A binder at this site faces a mixed chemical problem: helices rich in nonpolar side chains lie beside acidic loops, and one small protein has to suit both. The target is a TerB family tellurite resistance protein from Prevotellaceae, possibly a single domain of it. The structures here are models, so every effect on binding is a prediction.

Target: MSFIDLFKSRESREKLSHLKNLVAVAFADGKLEDNEMAALAAVMARDGLTPSDLERCIKKPKGIKFLPPETPGQRVVYLKDMVLLMMCDGDIDDRELAICKATAIALGFKHEVIDAMIMDIIADIKRNRNF

Starting binder: MDEEEEREEILESIQNFLIMFFKFRKMLRRRSGKSLKKILDELIDAADELRELIRRSDVDPGEKRDLIEALDEMEEYLQREYKKRKDMRKPRQ

Here is the predicted structure of the unmutated complex.
């Protein structure tokens, strides 16, 4: 239990930091639109995060330190979630796409794969939206 | 500072920029009586800080160019949207 609890706690902290960043973007004007709440709920369900975690992100975000994704899989998930949130208000435009590319570069993805990866993410999001 | 630490710093700075960007978009949509100009100025300052981090980093020159271009395009977009909002507030008053 002790070793697994420590590892799970560290991973849980990364997931909470990620949720904090998503909430900061979505709640920037003090309101959550229905599509933004749906996106946050999906992330929370995937990551095993609770309504209490969400409340903490809304009310006390400064108590949650930035912990970037460590593994390649976590980095892909991080980027997907950011793109999903960007697309809540409609299709991503060229400037938002440029920020997606900058984020992928900062996450350590190789230049050769970034464009295809982002296009796949966008296509997956559009397929799941049903309009 | 090693390359991974530089990338983490850049990523955190991009996150802060995104938060301000979405705040600007939401306030632009709502026609806030608050200083939209102040938020735009904060975004410009954040972009300048991020450019400086990128320029002094050890990331590949091609990556630096792509990151700088993305920031320049985003800043031009924000200024155009602000100007459109400001122009719409002018007529007849």
């Amino acid at each position: 239990m002790s070793f697994i609890d420590l590892f799970k706690s560290r991973e849980s902290r990364e997931k909470l930091s990620h949720l904090k960043n998503l909430v900061a973007v979505a709640f920037a004007d003090g309101k959550l639109e229905d599509n933004e709440m749906a996106a946050l709920a999906a992330v929370m369900a995937r990551d095993g995060l609770t309504p209490s975690d969400l409340e903490r992100c809304i009310k006390k975000p400064k108590g949650i330190k930035f912990l970037p994704p460590e593994t390649p899989g976590q980095r892909v998930v991080y980027l997907k979630d950011m793109v999903l949130l960007m697309m809540c208000d409609g299709d991503i435009d060229d400037r938002e796409l440029a920020i997606c590319k900058a984020t992928a570069i900062a996450l350590g993805f190789k230049h050769e794969v970034i464009d295809a990866m982002i296009m796949d993410i966008i296509a997956d999001i559009k397929r799941n939206r049903n309009f | 500072m090693d390359e991974e630490e530089e990338r983490e710093e850049i990523l955190e700075s991009i996150q802060n920029f995104l938060i301000m960007f979405f705040k600007f978009r939401k306030m632009l949509r709502r026609r806030s009586g608050k200083s939209l100009k102040k938020i735009l100025d904060e975004l410009i300052d954040a972009a300048d800080e991020l450019r400086e981090l990128i320029r002094r980093s050890d990331v590949d020159p091609g990556e630096k160019r792509d990151l700088i271009e993305a920031l320049d395009e985003m800043e031009e977009y924000l200024q155009r949207e602000y100007k459109k909002r400001k122009d719409m507030r002018k007529p007849r008053q």

The 93-residue binder meets the target through its first and third helices. Each candidate is compared with the parent, the best design so far. Replaced residues belong to the binder, and their contact partners to the target.

## Positions 11 and 74

Does predicted binding rise after changing leucine 11 to lysine and methionine 74 to phenylalanine? No, it falls sharply, and no reliable pose emerges. In the parent, Leu11 nestles against Phe66, Ala106 and Leu107, and Met74 against Arg95 and Ile99. Either the added charge or the bulky ring could be responsible.

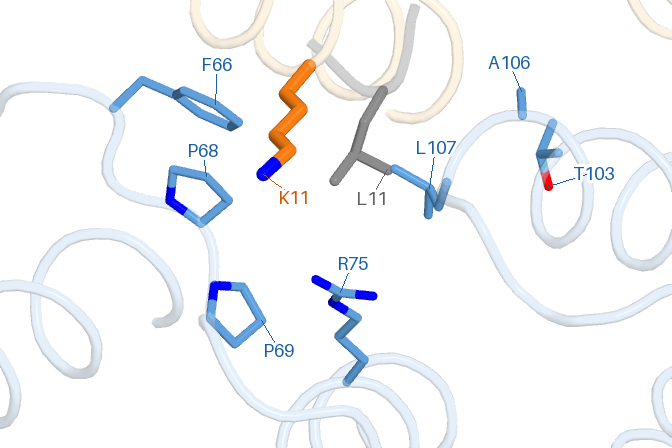
Leucine 11 to lysine near Phe66, Ala106 and Leu107, with the old side chain gray, the new one orange and target residues blue. Here and below, any dashes link polar atoms that lie close in one sampled model; a bond that most other predictions lack is treated as absent in the text.

## Position 67

If we change leucine 67 to glutamate, should the binder improve? No, expect a decline. The third-helix leucine rests on Ala102, which offers a carboxylate nothing to pair with, though the candidate's pose is too uncertain to confirm this explanation.

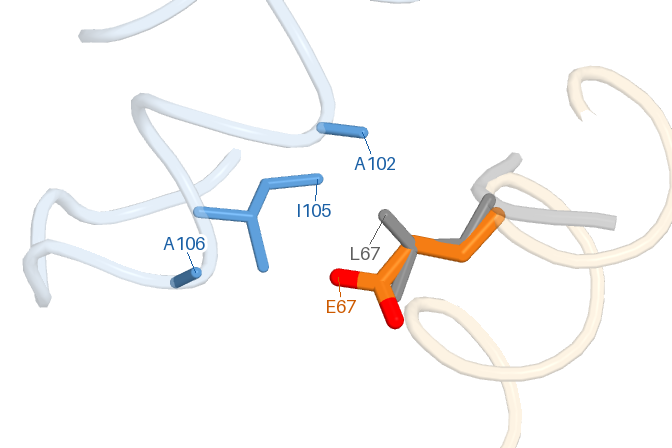
Leucine 67 to glutamate near Ala102, Ile105 and Ala106.

## Positions 19 and 26

How does predicted affinity respond to changing isoleucine 19 to tyrosine and lysine 26 to glycine? It holds steady, and the parent stays. Tyrosine keeps the Ala24 contact, while glycine gives up salt bridges to Asp29 and Glu36 and hydrogen bonds to the target backbone. The contacts do not explain why this costs so little.

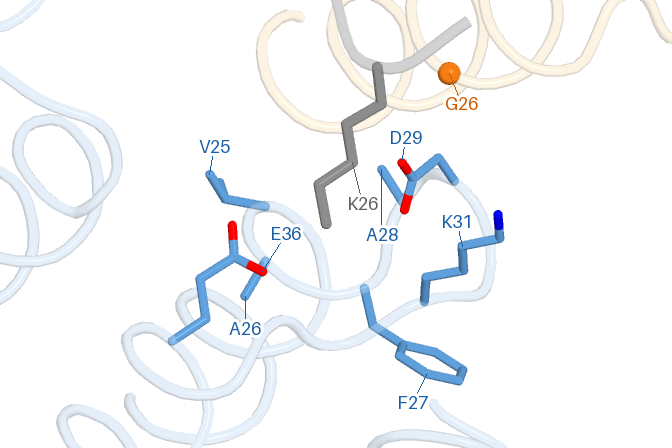
Lysine 26 to glycine near Ala26, Asp29, Lys31 and Glu36.

## Position 73

Might changing glutamate 73 to isoleucine weaken binding? No, the candidate should bind better, and it becomes the parent. Glutamate only grazes Arg95 and Ala98, whereas isoleucine packs against both, probably because it suits alanine's methyl group and arginine's hydrocarbon stem.

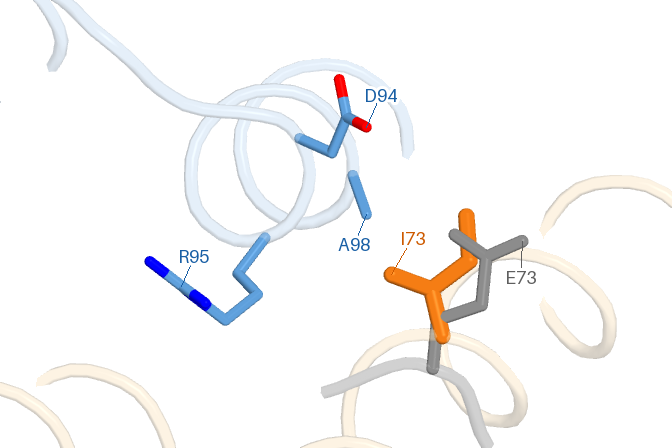
Glutamate 73 to isoleucine near Arg95 and Ala98.

## Position 14

Does modelled binding rise after changing isoleucine 14 to leucine? No, it falls steeply. The side chain moves from Ala102 to Ile105 and Ala106, and the binder's Gln15 loses its hydrogen bond to Tyr78. These residues are isomers, so branching appears to matter here.

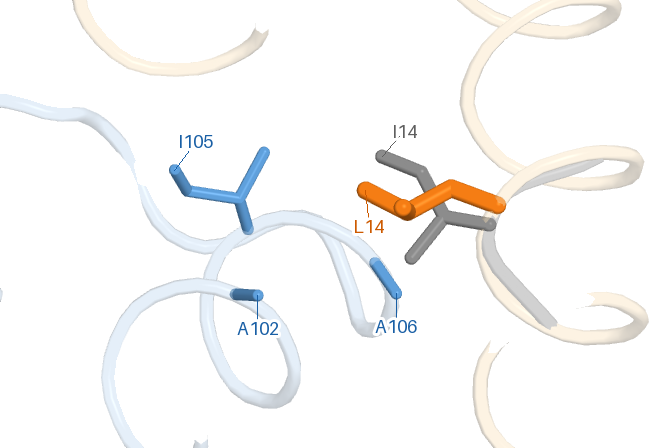
Isoleucine 14 to leucine near Ala102, Ile105 and Ala106, with the old binder laid onto the new pose.

## Positions 21 and 77

If we change phenylalanine 21 to glycine and tyrosine 77 to glutamine, should binding improve? No, a decline is expected. Glutamine still lies against Arg95, but glycine loses the ring's contact with Ile99 and may loosen the first helix. Neither replacement can be blamed alone.

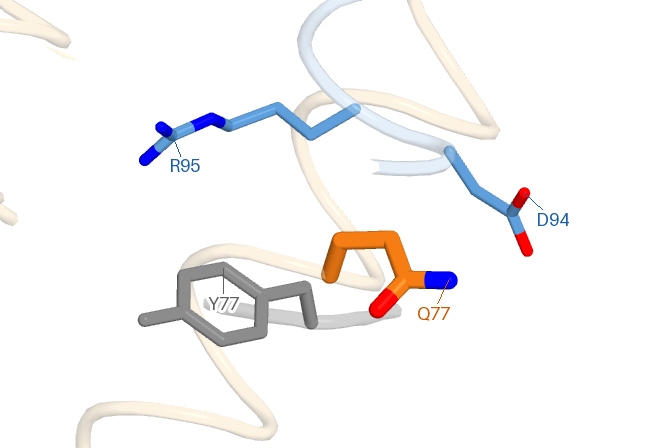
Tyrosine 77 to glutamine near Asp94 and Arg95.

## Position 26

What does changing lysine 26 to tyrosine do to predicted affinity? It falls. Tyrosine hydrogen-bonds to Asp29 but cannot reproduce the salt bridges, and the binder's Arg30 also loses its bridge to Asp29. Since glycine is tolerated in the earlier pair, ring bulk may matter alongside lost charge.

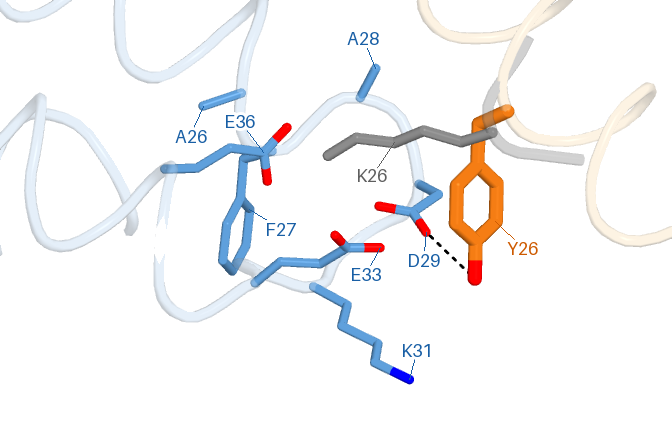
Lysine 26 to tyrosine near Asp29, Lys31 and Glu36.

## Position 70

Might changing alanine 70 to aspartate weaken binding? Yes, much poorer binding is expected. Alanine sits against Ala98, which aspartate hardly reaches, and neighboring third-helix contacts with Ile105, His111 and Arg95 disappear. A charge probably fits badly in this close, nonpolar spot.

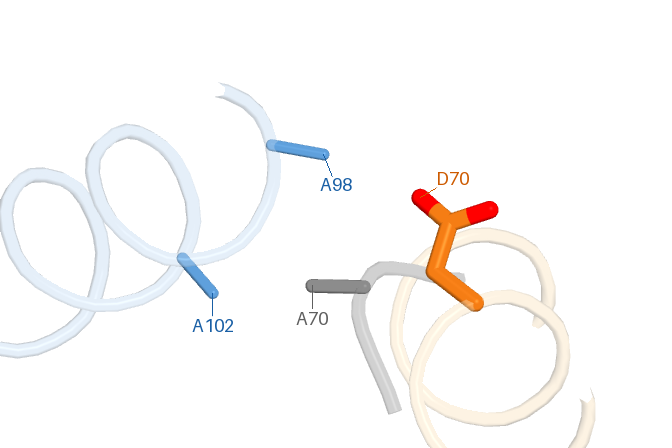
Alanine 70 to aspartate near Ala98 and Ala102.

## Positions 12 and 74

Does predicted binding rise after changing glutamate 12 to lysine and methionine 74 to valine? Yes, it rises, and both replacements enter the parent. Lysine still touches Phe66, and valine still meets Arg95 and Ile99. The binder's Phe17 gains contact with Ile99 and its Phe21 with Arg95, suggesting a closer fit, though the credit cannot be divided.

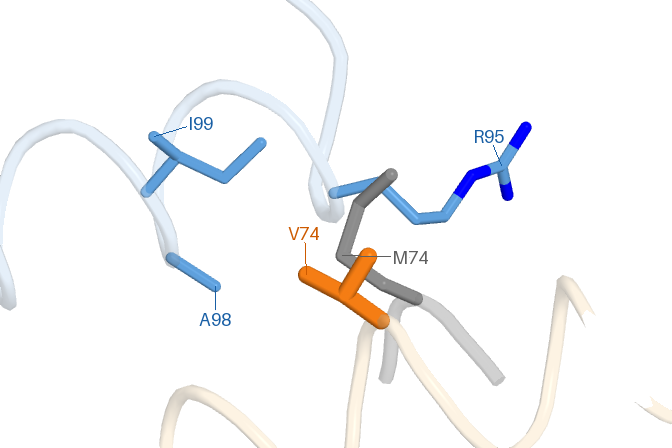
Methionine 74 to valine near Arg95, Ala98 and Ile99.

## Position 15

If we change glutamine 15 to alanine, should the binder improve? No, expect a large decline. Glutamine lies against Asn21 and hydrogen-bonds to Tyr78. Alanine merely brushes Phe66 and Tyr78, apparently lacking the reach and polar tip needed here.

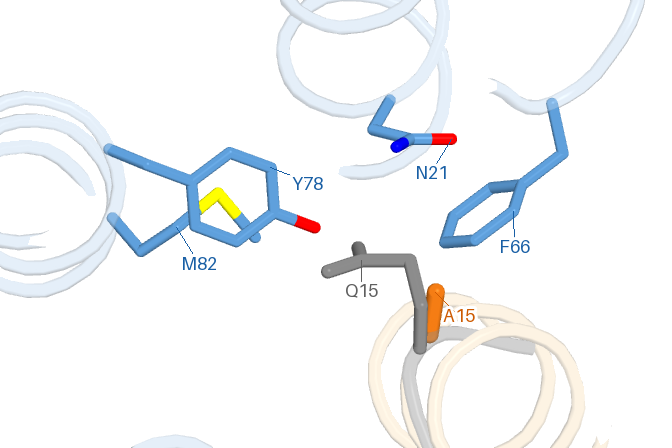
Glutamine 15 to alanine near Asn21, Phe66 and Tyr78.

## Position 11

How does predicted affinity change on taking leucine 11 to arginine? It falls sharply. Arginine keeps Leu107 but leaves Phe66 and Ala106, approaching the like charge of Arg75. The pose shifts and the Tyr78 hydrogen bond breaks. Repulsion and lost nonpolar packing could also explain the earlier result with lysine here.

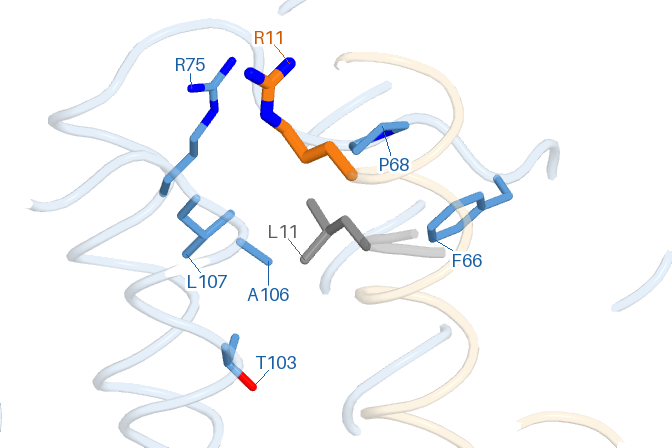
Leucine 11 to arginine near Phe66, Arg75, Ala106 and Leu107.

## Position 70 again

Might changing alanine 70 to aspartate weaken binding in the current parent? Yes, far poorer binding is again predicted. This time aspartate does contact Ala98, but the binder's Ile73 loses that partner. Touching a nonpolar surface probably cannot repay the cost of stripping water from a carboxylate.

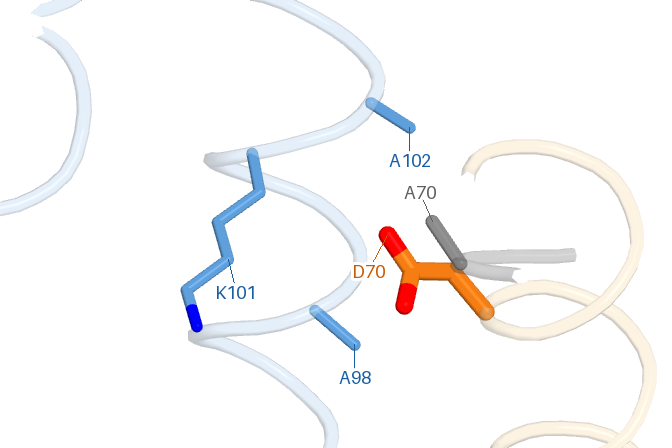
Alanine 70 to aspartate near Ala98, Lys101 and Ala102.

## Position 26 again

Does modelled binding rise after changing lysine 26 to phenylalanine? No, it falls. The bridges to Asp29 and Glu36 and the hydrogen bond to Ala26's backbone give way to glancing contacts. Like tyrosine, this ring seems poorly matched to the acidic patch.

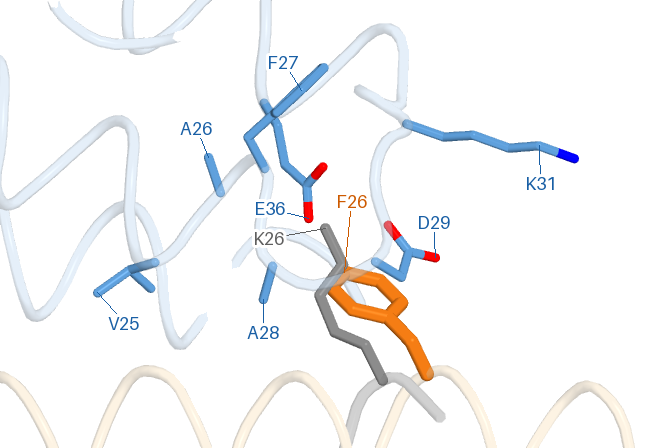
Lysine 26 to phenylalanine near Ala26, Asp29 and Glu36.

## Position 7

If we change arginine 7 to isoleucine, should binding improve? No, expect a steep decline. Arginine hydrogen-bonds to the backbone of Ile105, plausibly anchoring the start of the binder's first helix. Isoleucine's side chain has no donor and only skims Ala106.

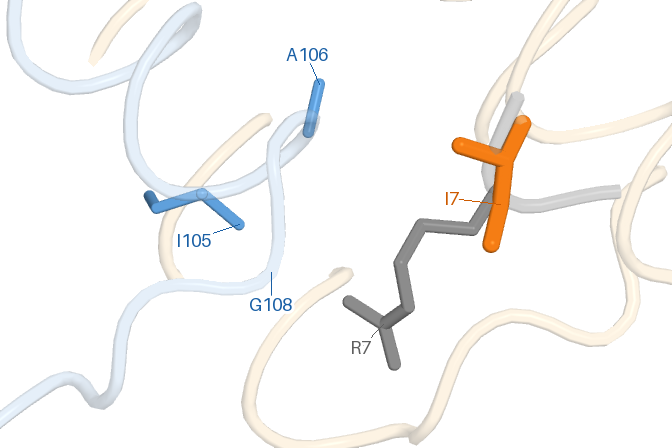
Arginine 7 to isoleucine near Ile105, Ala106 and Gly108.

## Position 19

What happens to predicted affinity on changing isoleucine 19 to alanine? It rises, and this candidate becomes the parent. Alanine keeps the Ala24 contact and drops the one with Val25. It favors helices more than isoleucine does, which may help, but the contacts alone do not explain the gain.

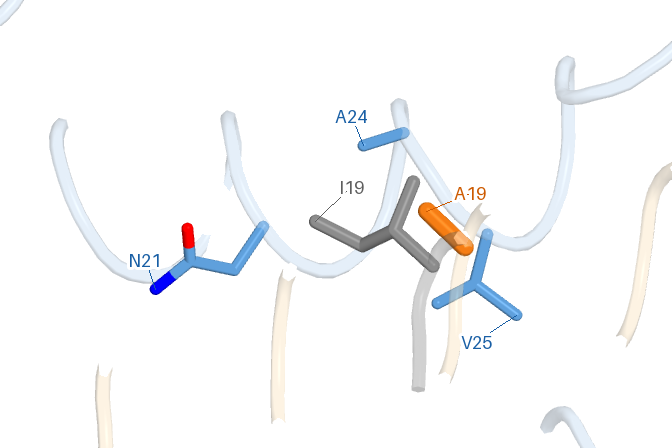
Isoleucine 19 to alanine near Asn21, Ala24 and Val25.

## Position 25

Might changing arginine 25 to tryptophan weaken binding? Yes, much poorer binding is expected. Arginine forms salt bridges with Asp93 and Glu96, while the neutral ring makes only faint contact with Asp89 and Asp93. This acidic cluster appears to need a positive partner.

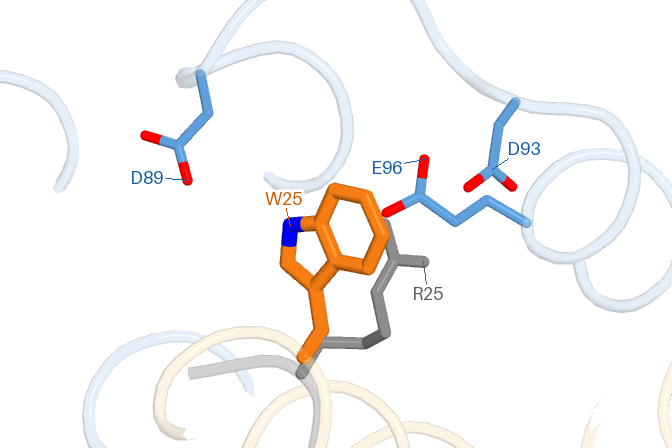
Arginine 25 to tryptophan near Asp89, Asp93 and Glu96.

## Position 63

Does predicted binding rise after changing glutamate 63 to tyrosine? No, it falls. Tyrosine adds Ala106 to the existing Ile105 contact, but the binder's Arg7 loses its backbone hydrogen bond and its Arg25 loses the Asp93 bridge. The extra packing seems to cost more useful interactions.

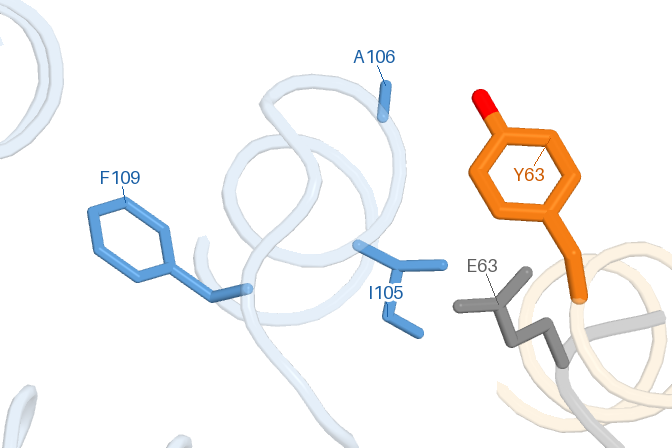
Glutamate 63 to tyrosine near Ile105, Ala106 and Phe109.

## Position 66

If we change aspartate 66 to leucine, should the binder improve? No, expect no meaningful change, so the parent stays. A hydrogen bond to His111 is exchanged for packing against Ile105 and His111, apparently an even trade.

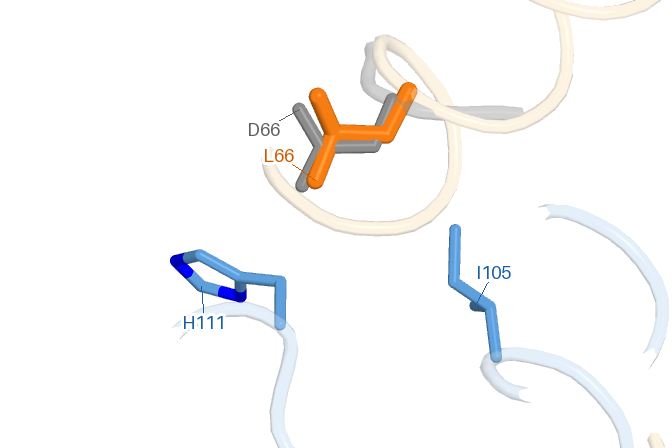
Aspartate 66 to leucine near Ile105 and His111.

## What the predictions favor

The best design carries glutamate 12 to lysine, isoleucine 19 to alanine, glutamate 73 to isoleucine and methionine 74 to valine. It has a confidently modelled interface and is predicted to bind far better than the starting binder.

Final binder: MDEEEEREEILKSIQNFLAMFFKFRKMLRRRSGKSLKKILDELIDAADELRELIRRSDVDPGEKRDLIEALDIVEEYLQREYKKRKDMRKPRQ

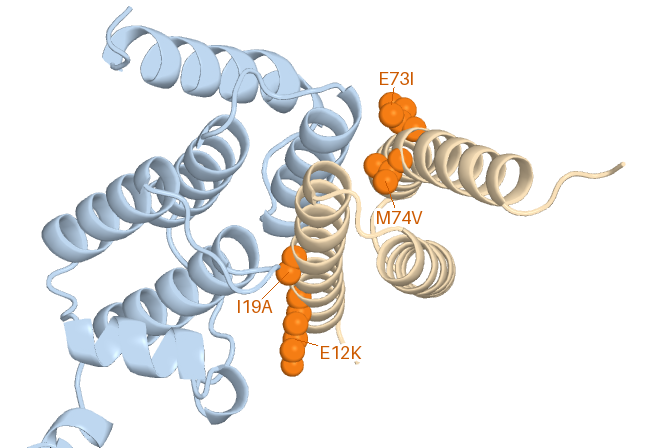
The final complex, with the target pale blue, the binder pale orange and side chains that differ from the start as orange spheres.

The predictions favor a closely fitted nonpolar center. On the binder's first helix, that means leucine at 11 against Phe66, Ala106 and Leu107, isoleucine at 14 against Ala102, and alanine at 19 against Ala24. On its third helix, they favor leucine at 67, alanine at 70 and isoleucine at 73 along the target helix bearing Ala98 and Ala102. Valine at 74 is supported only together with lysine at 12.

Around this center, the models favor polar side chains with specific partners: the binder's Arg7 for the Ile105 backbone, Gln15 for Tyr78, Arg25 for Asp93 and Glu96 and, less decisively, Lys26 for Asp29 and Glu36. Position 66 accepts either aspartate or leucine. The predictions argue against positive charge at 11, negative charge at 67 or 70, leucine at 14, and aromatic rings at 25, 26 or 63.